# Editing a nanobody against a bacterial 3-hydroxyacyl-[acyl-carrier-protein] dehydratase

Target sequence: MINQEKVEEAFKRLPHRYPFVLVDGVIDYNFEQGWIKAFKNVSRNEPFFQGHFPDNPIMPGVLIVEGMTQTAAILHYLNEDSKGDQVFFAGMDKVRFKSIVRPGDRIIFEVKKVNKIRSIIFAETKAIVDKKIAAKATLLINVSKES

Starting nanobody, numbered sequentially along the chain: QVQLVESGGGLVQAGGSLRLSCAVSGRTLFILIMGWFRQAPGKEREFVAGIALVGGFTYVADSAKGRFTISRDNAKNSVYLQMDSLKPEDTALYYCAALLAGALGRPDNAKFYAYWGQGTQVTVSS

Backbone model:
Amino acid sequence: MINQEKVEEAFKRLPHRYPFVLVDGVIDYNFEQGWIKAFKNVSRNEPFFQGHFPDNPIMPGVLIVEGMTQTAAILHYLNEDSKGDQVFFAGMDKVRFKSIVRPGDRIIFEVKKVNKIRSIIFAETKAIVDKKIAAKATLLINVSKES
Amino acid sequence: QVQLVESGGGLVQAGGSLRLSCAVSGRTLFILIMGWFRQAPGKEREFVAGIALVGGFTYVADSAKGRFTISRDNAKNSVYLQMDSLKPEDTALYYCAALLAGALGRPDNAKFYAYWGQGTQVTVSS
């Protein structure tokens, strides 16, 4: 059973504002093993469907990637030792969009840390709908102290 | 990777108008927000306006509300700042900036913007 108070504190550390709050909650996580599962429910009334596309609402791929990056940041902020840290994404690699995300879909964001070289953390990320990968990427995450 | 080139600055009388342009090129796929910032001599860089490239949601600083309008033209890969009712305190170097997916940042904070133009000078005389 996850600690909901810690989850809410991690969300408060995300500086995002409407309409780019793209993670609705955390399903489960393990900081020691370096993974998190989170989710977003894709509503038909999302502002990003305006004009994308007429009569064919499709969630933009860039926003799916943004949800994966927000999930990775939440994992970092769930660690009590993260106080004073700033999380920056230094890059993305191997970005693939495999299926379309539509109104009514529930996206499961999965992030797993797989390597660390100096201050750069490498994380494998997936966005999953109906047990199929909709998008995946490798994130390069830089963590530094707030100045 | 992303190049931003501002144009449209100049000298204008108080009460006048200018339209700034930002031409966007290079690897633009992951740009989430385009923003305009300004910096007057001896002052810190401040947010003016921003626009989400998907959905078109706009953000306007309190000092610019009702006077400045941000817009985009996807066919020309350009973002515009229409500045009306200009005041001498609007005199500044105006920068276009790009905030990428994954920056994990607020649209009104310059430190989250990864790419910047060189700026275009706006001078408003009384």
């Amino acid at each position: 059973m996850i600690n909901q108070e810690k989850v809410e504190e991690a969300f408060k550390r995300l500086p995002h504002r409407y309409p780019f709050v793209l993670v609705d909650g955390v399903i489960d996580y393990n900081f020691e093993q370096g993974w998190i599962k989170a989710f977003k429910n894709v509503s038909r009334n999302e502002p990003f469907f305006q004009g994308h596309f007429p009569d064919n609402p499709i969630m933009p791929g860039v926003l799916i990637v943004e949800g994966m990056t927000q999930t990775a940041a939440i994992l970092h902020y769930l660690n009590e030792d993260s106080k004073g840290d700033q999380v920056f994404f230094a890059g993305m690699d191997k970005v693939r969009f495999k299926s379309i995300v539509r109104p009514g879909d529930r996206i499961i964001f999965e992030v797993k840390k797989v390597n660390k070289i100096r201050s750069i953390i490498f994380a494998e990320t997936k966005a999953i709908v109906d047990k199929k990968i909709a998008a995946k990427a490798t994130l390069l995450i830089n963590v530094s102290k707030e100045s | 990777q992303v190049q931003l080139v501002e144009s449209g600055g100049g000298l204008v009388q108080a009460g006048g108008s200018l339209r700034l342009s930002c031409a966007v090129s290079g690897r633009t796929l992951f740009i989430l927000i385009m923003g305009w910032f300004r910096q007057a001599p001896g002052k810190e860089r401040e947010f003016v306006a921003g626009i989400a490239l998907v959905g078109g949601f706009t953000y306007v600083a309190d000092s610019a509300k009702g006077r400045f309008t941000i817009s985009r033209d996807n066919a020309k890969n350009s973002v515009y700042l229409q500045m009306d009712s200009l005041k001498p305190e609007d005199t500044a170097l105006y920068y276009c900036a790009a905030l990428l997916a994954g920056a994990l940042g607020r649209p009104d904070n310059a430190k989250f913007y990864a790419y910047w133009g060189q700026g275009t000078q706006v001078t408003v005389s009384s």

All structures and binding outcomes described here were computed, and none was measured.

## L32P

L32P, in the binder's CDR1, was predicted to destabilize the complex. The leucine had rested against target F20 and E66, and the variant could not be placed reliably. Proline shortens the side chain and constrains the backbone, either of which may have disturbed the loop.

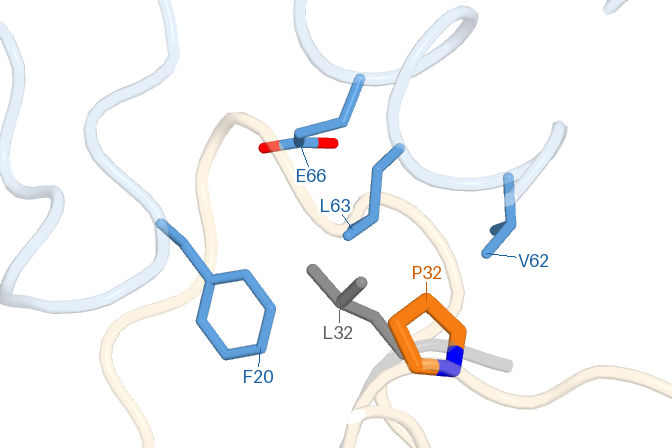
L32P overlaid on the earlier pose, with the old side chain gray, the new one orange, and target F20, V62, L63 and E66 blue. Throughout, dashed lines are the polar contacts of just the one model drawn; a bond that most other predictions lack is treated as absent in the text.

## F30L, F57V and L104I

Together, F30L, F57V and L104I came out behind in the prediction. Binder F30 (CDR1) had touched target V62 and V95, F57 (CDR2) had met Y18 and P19, and L104 (CDR3) had reached H16, Q70, A73 and V87. Losing two rings plausibly cost nonpolar contact, but no dependable pose emerged and no single edit could be blamed.

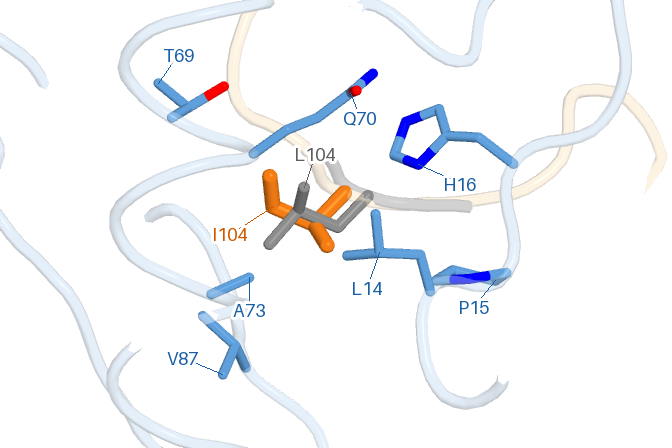
L104I beside target H16, Q70, A73 and V87.

## F57Y and K111R

The pairing of F57Y and K111R was predicted to be damaging. It added a hydroxyl to the ring facing target Y18 and P19, and enlarged a positive CDR3 residue that only brushed Q86. The binding mode became uncertain, leaving the setback unexplained.

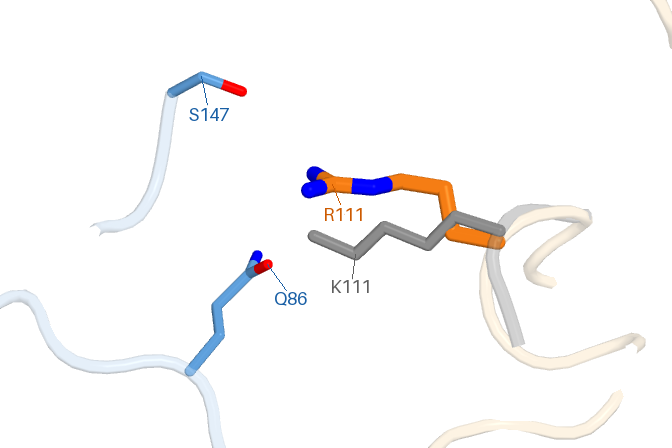
K111R overlaid on the earlier pose, near target Q86 and S147.

## F30W, G55S and Y59F

A variant with F30W, G55S and Y59F fell behind in the prediction. It enlarged the ring beside target V62 and V95 and altered two marginal CDR2 contacts, G55 near target P47, F48 and Q50, and Y59 near Y18, P19 and F20. Without a trustworthy pose, these effects could not be separated.

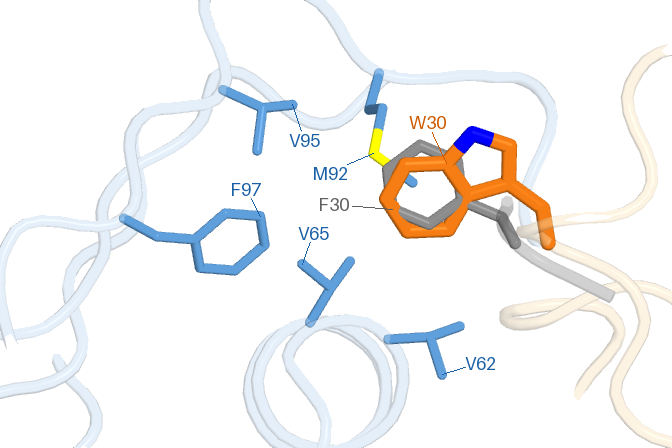
F30W among target V62, V65, M92, V95 and F97.

## G102N

G102N, in CDR3, was predicted to weaken the complex. The glycine backbone had hydrogen-bonded to target E66, and the variant found no convincing placement. That close approach may have left little room for a side chain.

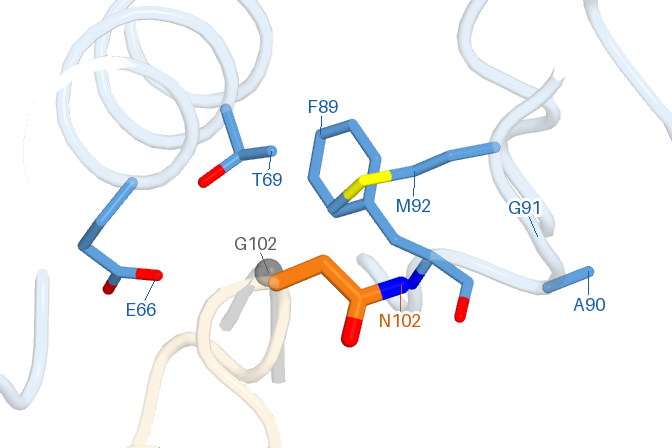
G102N overlaid on the earlier pose, near target E66, T69, F89 and M92.

## L32F and F57I

Combining L32F with F57I was damaging in the prediction. A ring replaced the leucine against target F20 and E66, while a branched chain replaced the ring against Y18 and P19. Crowding at the first site or lost contact at the second was possible, but the pose was too uncertain to tell.

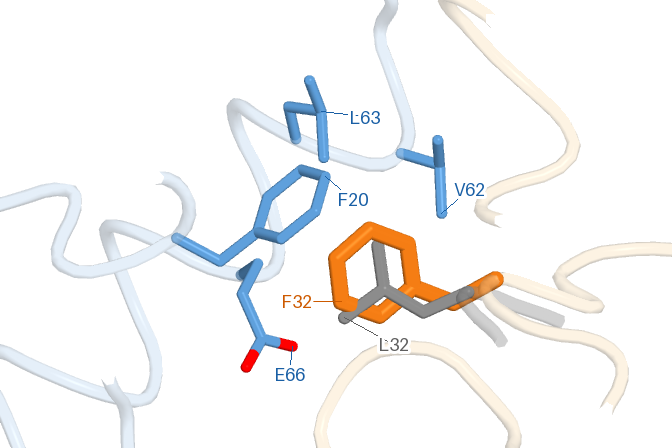
L32F beside target F20, V62, L63 and E66.

## A101K

A101K was predicted to destabilize the complex. This CDR3 alanine had grazed target V62, E66 and M92. Lysine could in principle pair with E66, but no reliable pose appeared, perhaps because a long, charged chain fitted poorly between the nonpolar neighbors.

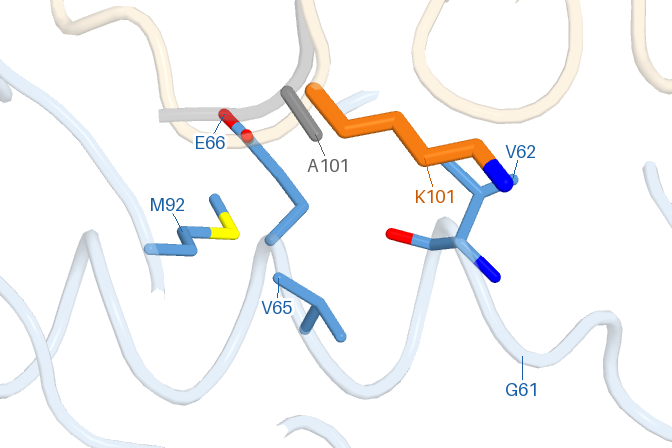
A101K overlaid on the earlier pose, near target V62, E66 and M92.

## L104Y and G105D

L104Y with G105D came out behind in the prediction. Binder L104 had nestled among target H16, Q70, A73 and V87, with G105 skimming P15 and H16. The bulkier ring or the new charge may have been hard to accommodate, though the variant's placement remained unresolved.

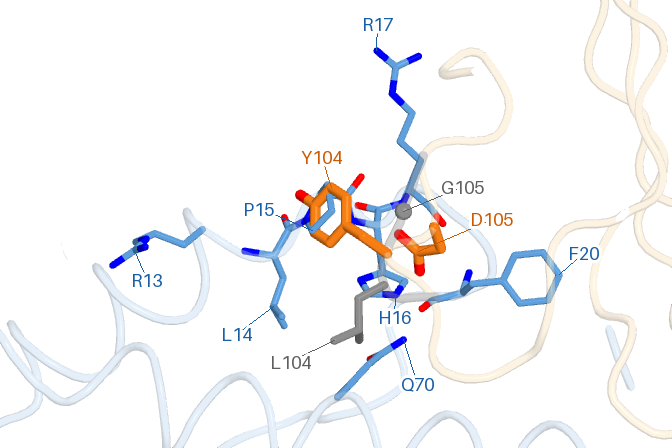
L104Y and G105D overlaid on the earlier pose, near target P15, H16, R17 and Q70.

## K111D

The charge reversal K111D was predicted to be damaging and gave no dependable pose. The lysine's faint contact with target Q86 did not explain this, and since arginine had also appeared in a losing variant, charge alone was no clear answer. The starting sequence remained the best design so far.

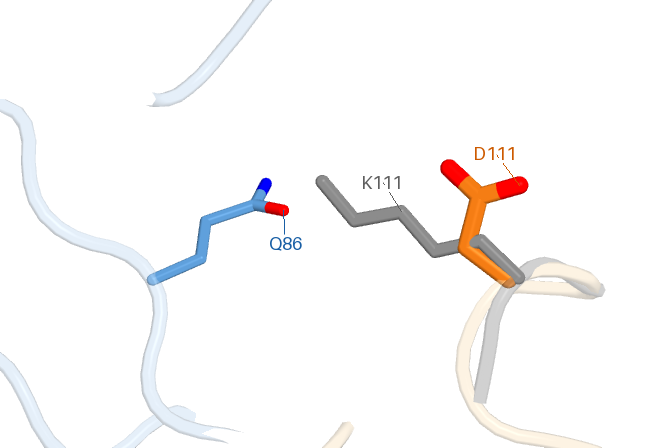
K111D overlaid on the earlier pose, near target Q86.

## V54F

V54F, in CDR2, was predicted to stabilize the complex. Valine had touched target F48 and P60; phenylalanine kept both and extended to H52 and V62. The ring probably filled space that valine had left open on this largely nonpolar patch. The variant became the best design so far.

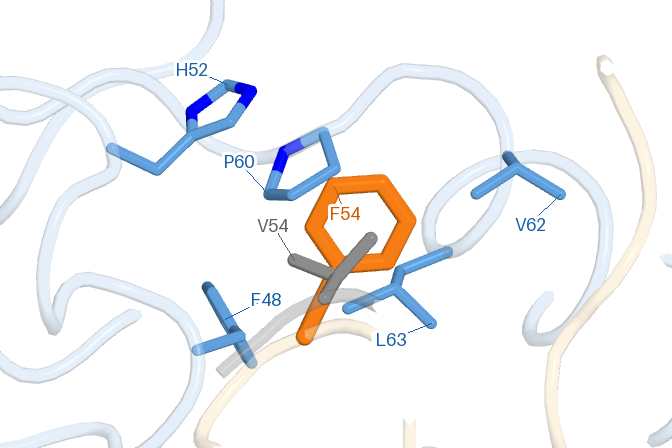
V54F among target F48, H52, P60, V62 and L63.

## L29F

Added to that design, L29F came out ahead in the prediction and was kept. The CDR1 leucine had hardly reached target V62, whereas phenylalanine lay against G61, V62 and F97. The broader hydrophobic contact apparently outweighed the loss of binder L104's contact with target A73.

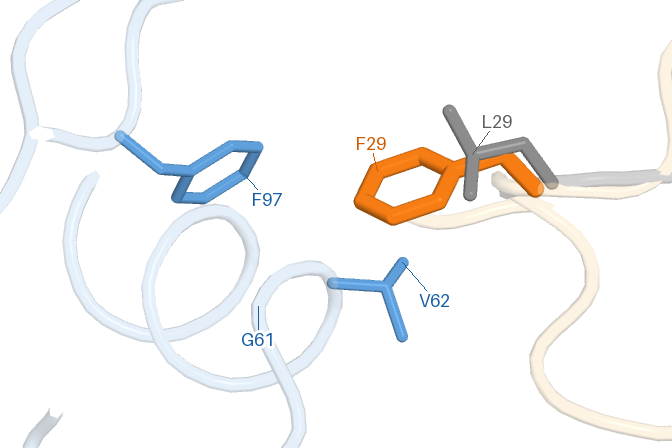
L29F beside target G61, V62 and F97.

## F30W and L104M

F30W and L104M together were predicted to be advantageous, and both were carried forward. By then binder F30 touched target V62 and M92, and tryptophan added V65 and V95. Methionine kept target H16 and F89 and regained A73, giving up Q70 and V87. Elsewhere, binder F54 reached target L63, while G102 lost a backbone hydrogen bond to F89.

A wider ring and a flexible, unbranched chain plausibly suited these surfaces. Neither edit was tested alone, however, and F30W had earlier fallen behind with different partners.

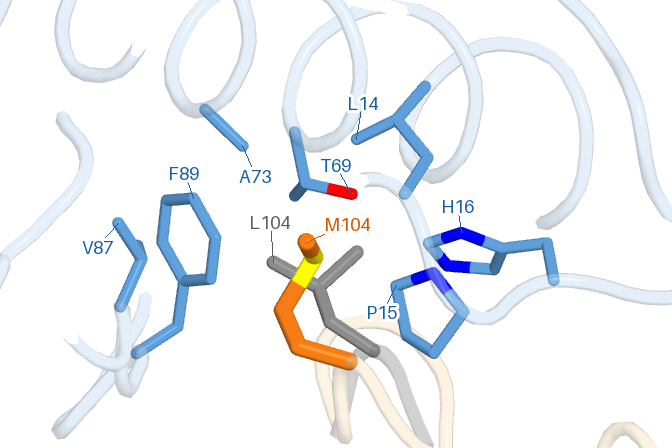
L104M among target H16, A73, V87 and F89.

## L32F, A101G and R106H

The set L32F, A101G and R106H was predicted to destabilize the complex severely, and was dropped. Binder L32 had been lodged against target F20, V62 and E66, with A101 lightly touching V62, E66 and M92. R106, in CDR3, had met target P15 close to the like-charged R17.

No credible pose remained, despite any relief of that repulsion. L32F had now appeared in two losing variants, which suggested crowding without proving it.

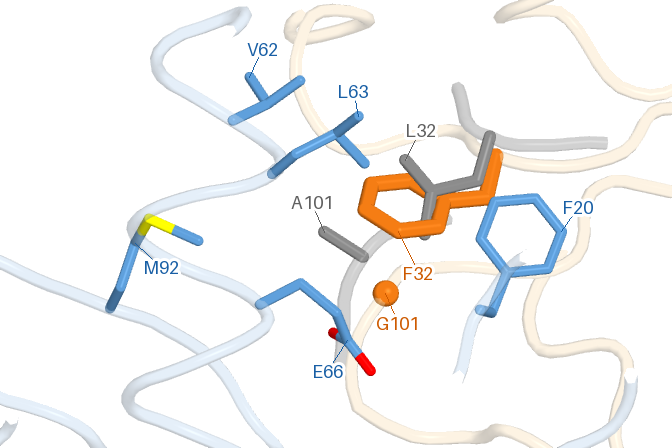
L32F and A101G near target F20, V62, E66 and M92.

## I33H

On its own, I33H in CDR1 came out behind in the prediction and was not kept. Histidine touched target F20 as isoleucine had, but binder L32 lost F20, and binder Y59 lost its hydrogen bond to the backbone of target Y18. The more polar ring may have shifted its neighbors.

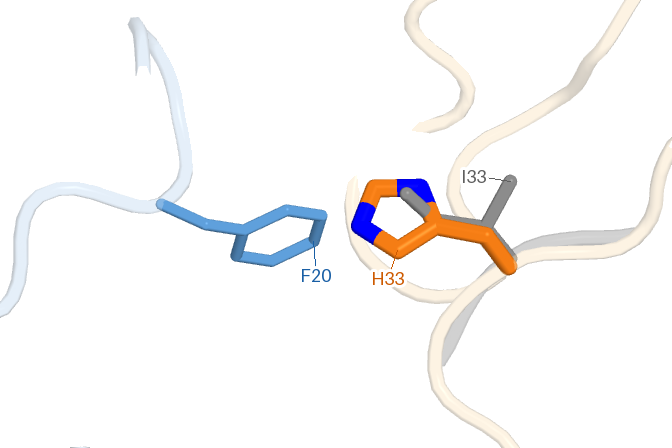
I33H beside target F20.

## I33H, A52L and L99S

When I33H was combined with A52L and L99S, the variant was predicted to stabilize the complex, and all three edits were retained. Binder H33 still met target F20. In CDR2, L52 kept alanine's contact with F20 but not P19, while position 99 in CDR3 had no persistent target contact before or after.

Elsewhere, binder L32 gained target L63, M104 gained P15, and the A103 backbone hydrogen-bonded to H16. Binder R106 lost both its P15 contact and its close charge pairing with R17, and the Y59 hydrogen bond again disappeared. Because I33H alone had fallen behind, A52L, L99S or both presumably made the difference, perhaps by letting the loops settle differently.

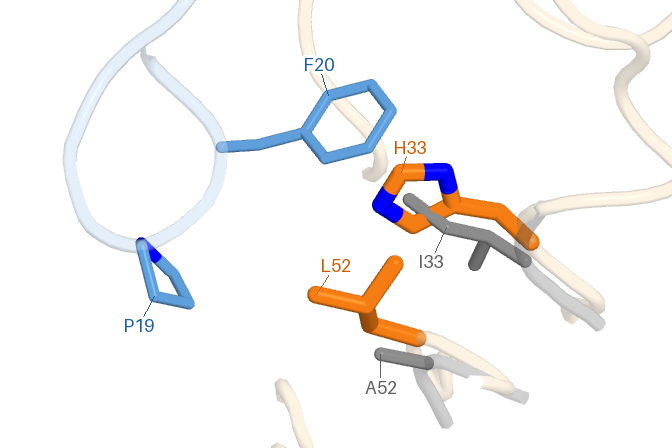
A52L and I33H beside target P19 and F20.

## The resulting design

That variant was the best overall, carrying L29F, F30W, I33H, A52L, V54F, L99S and L104M. It came out far ahead of the start in the prediction, with a confidently modelled interface.

Final sequence: QVQLVESGGGLVQAGGSLRLSCAVSGRTFWILHMGWFRQAPGKEREFVAGILLFGGFTYVADSAKGRFTISRDNAKNSVYLQMDSLKPEDTALYYCAASLAGAMGRPDNAKFYAYWGQGTQVTVSS

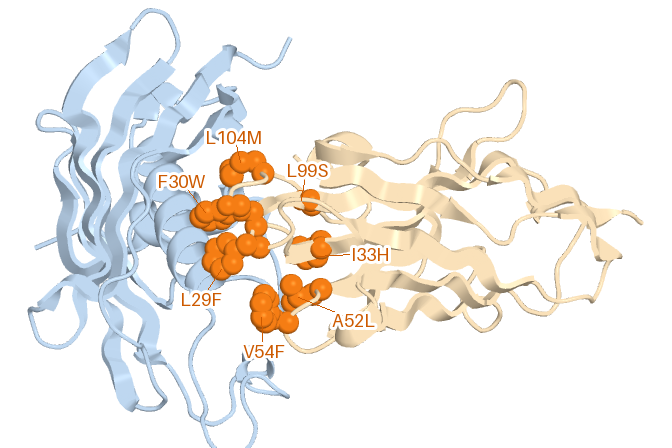
The whole final complex, with the target pale blue, the binder pale orange and side chains that differ from the start as orange spheres.

## What this target wants

The predictions favor aromatic side chains around target V62: binder F29 toward F97, W30 toward V65, M92 and V95, and F54 toward F48, H52, P60 and L63. The evidence is cleanest for F29 and F54, each tested alone.

They also favor keeping binder L32 against target F20 and E66, and F57 against Y18 and P19. H33 and L52 meet target F20, but are supported only as a set with S99. In CDR3, the favored arrangement has backbone hydrogen bonds from G102 and A103 to target E66 and H16, with a flexible, nonpolar M104 among P15, H16, A73, Y77, V87 and F89.

The predictions argue against proline at binder position 32, lysine at 101, asparagine at 102, aspartate at 111 and an unaccompanied histidine at 33. Phenylalanine at 32 and replacements for F57 also look unpromising, though these were tried only alongside other edits.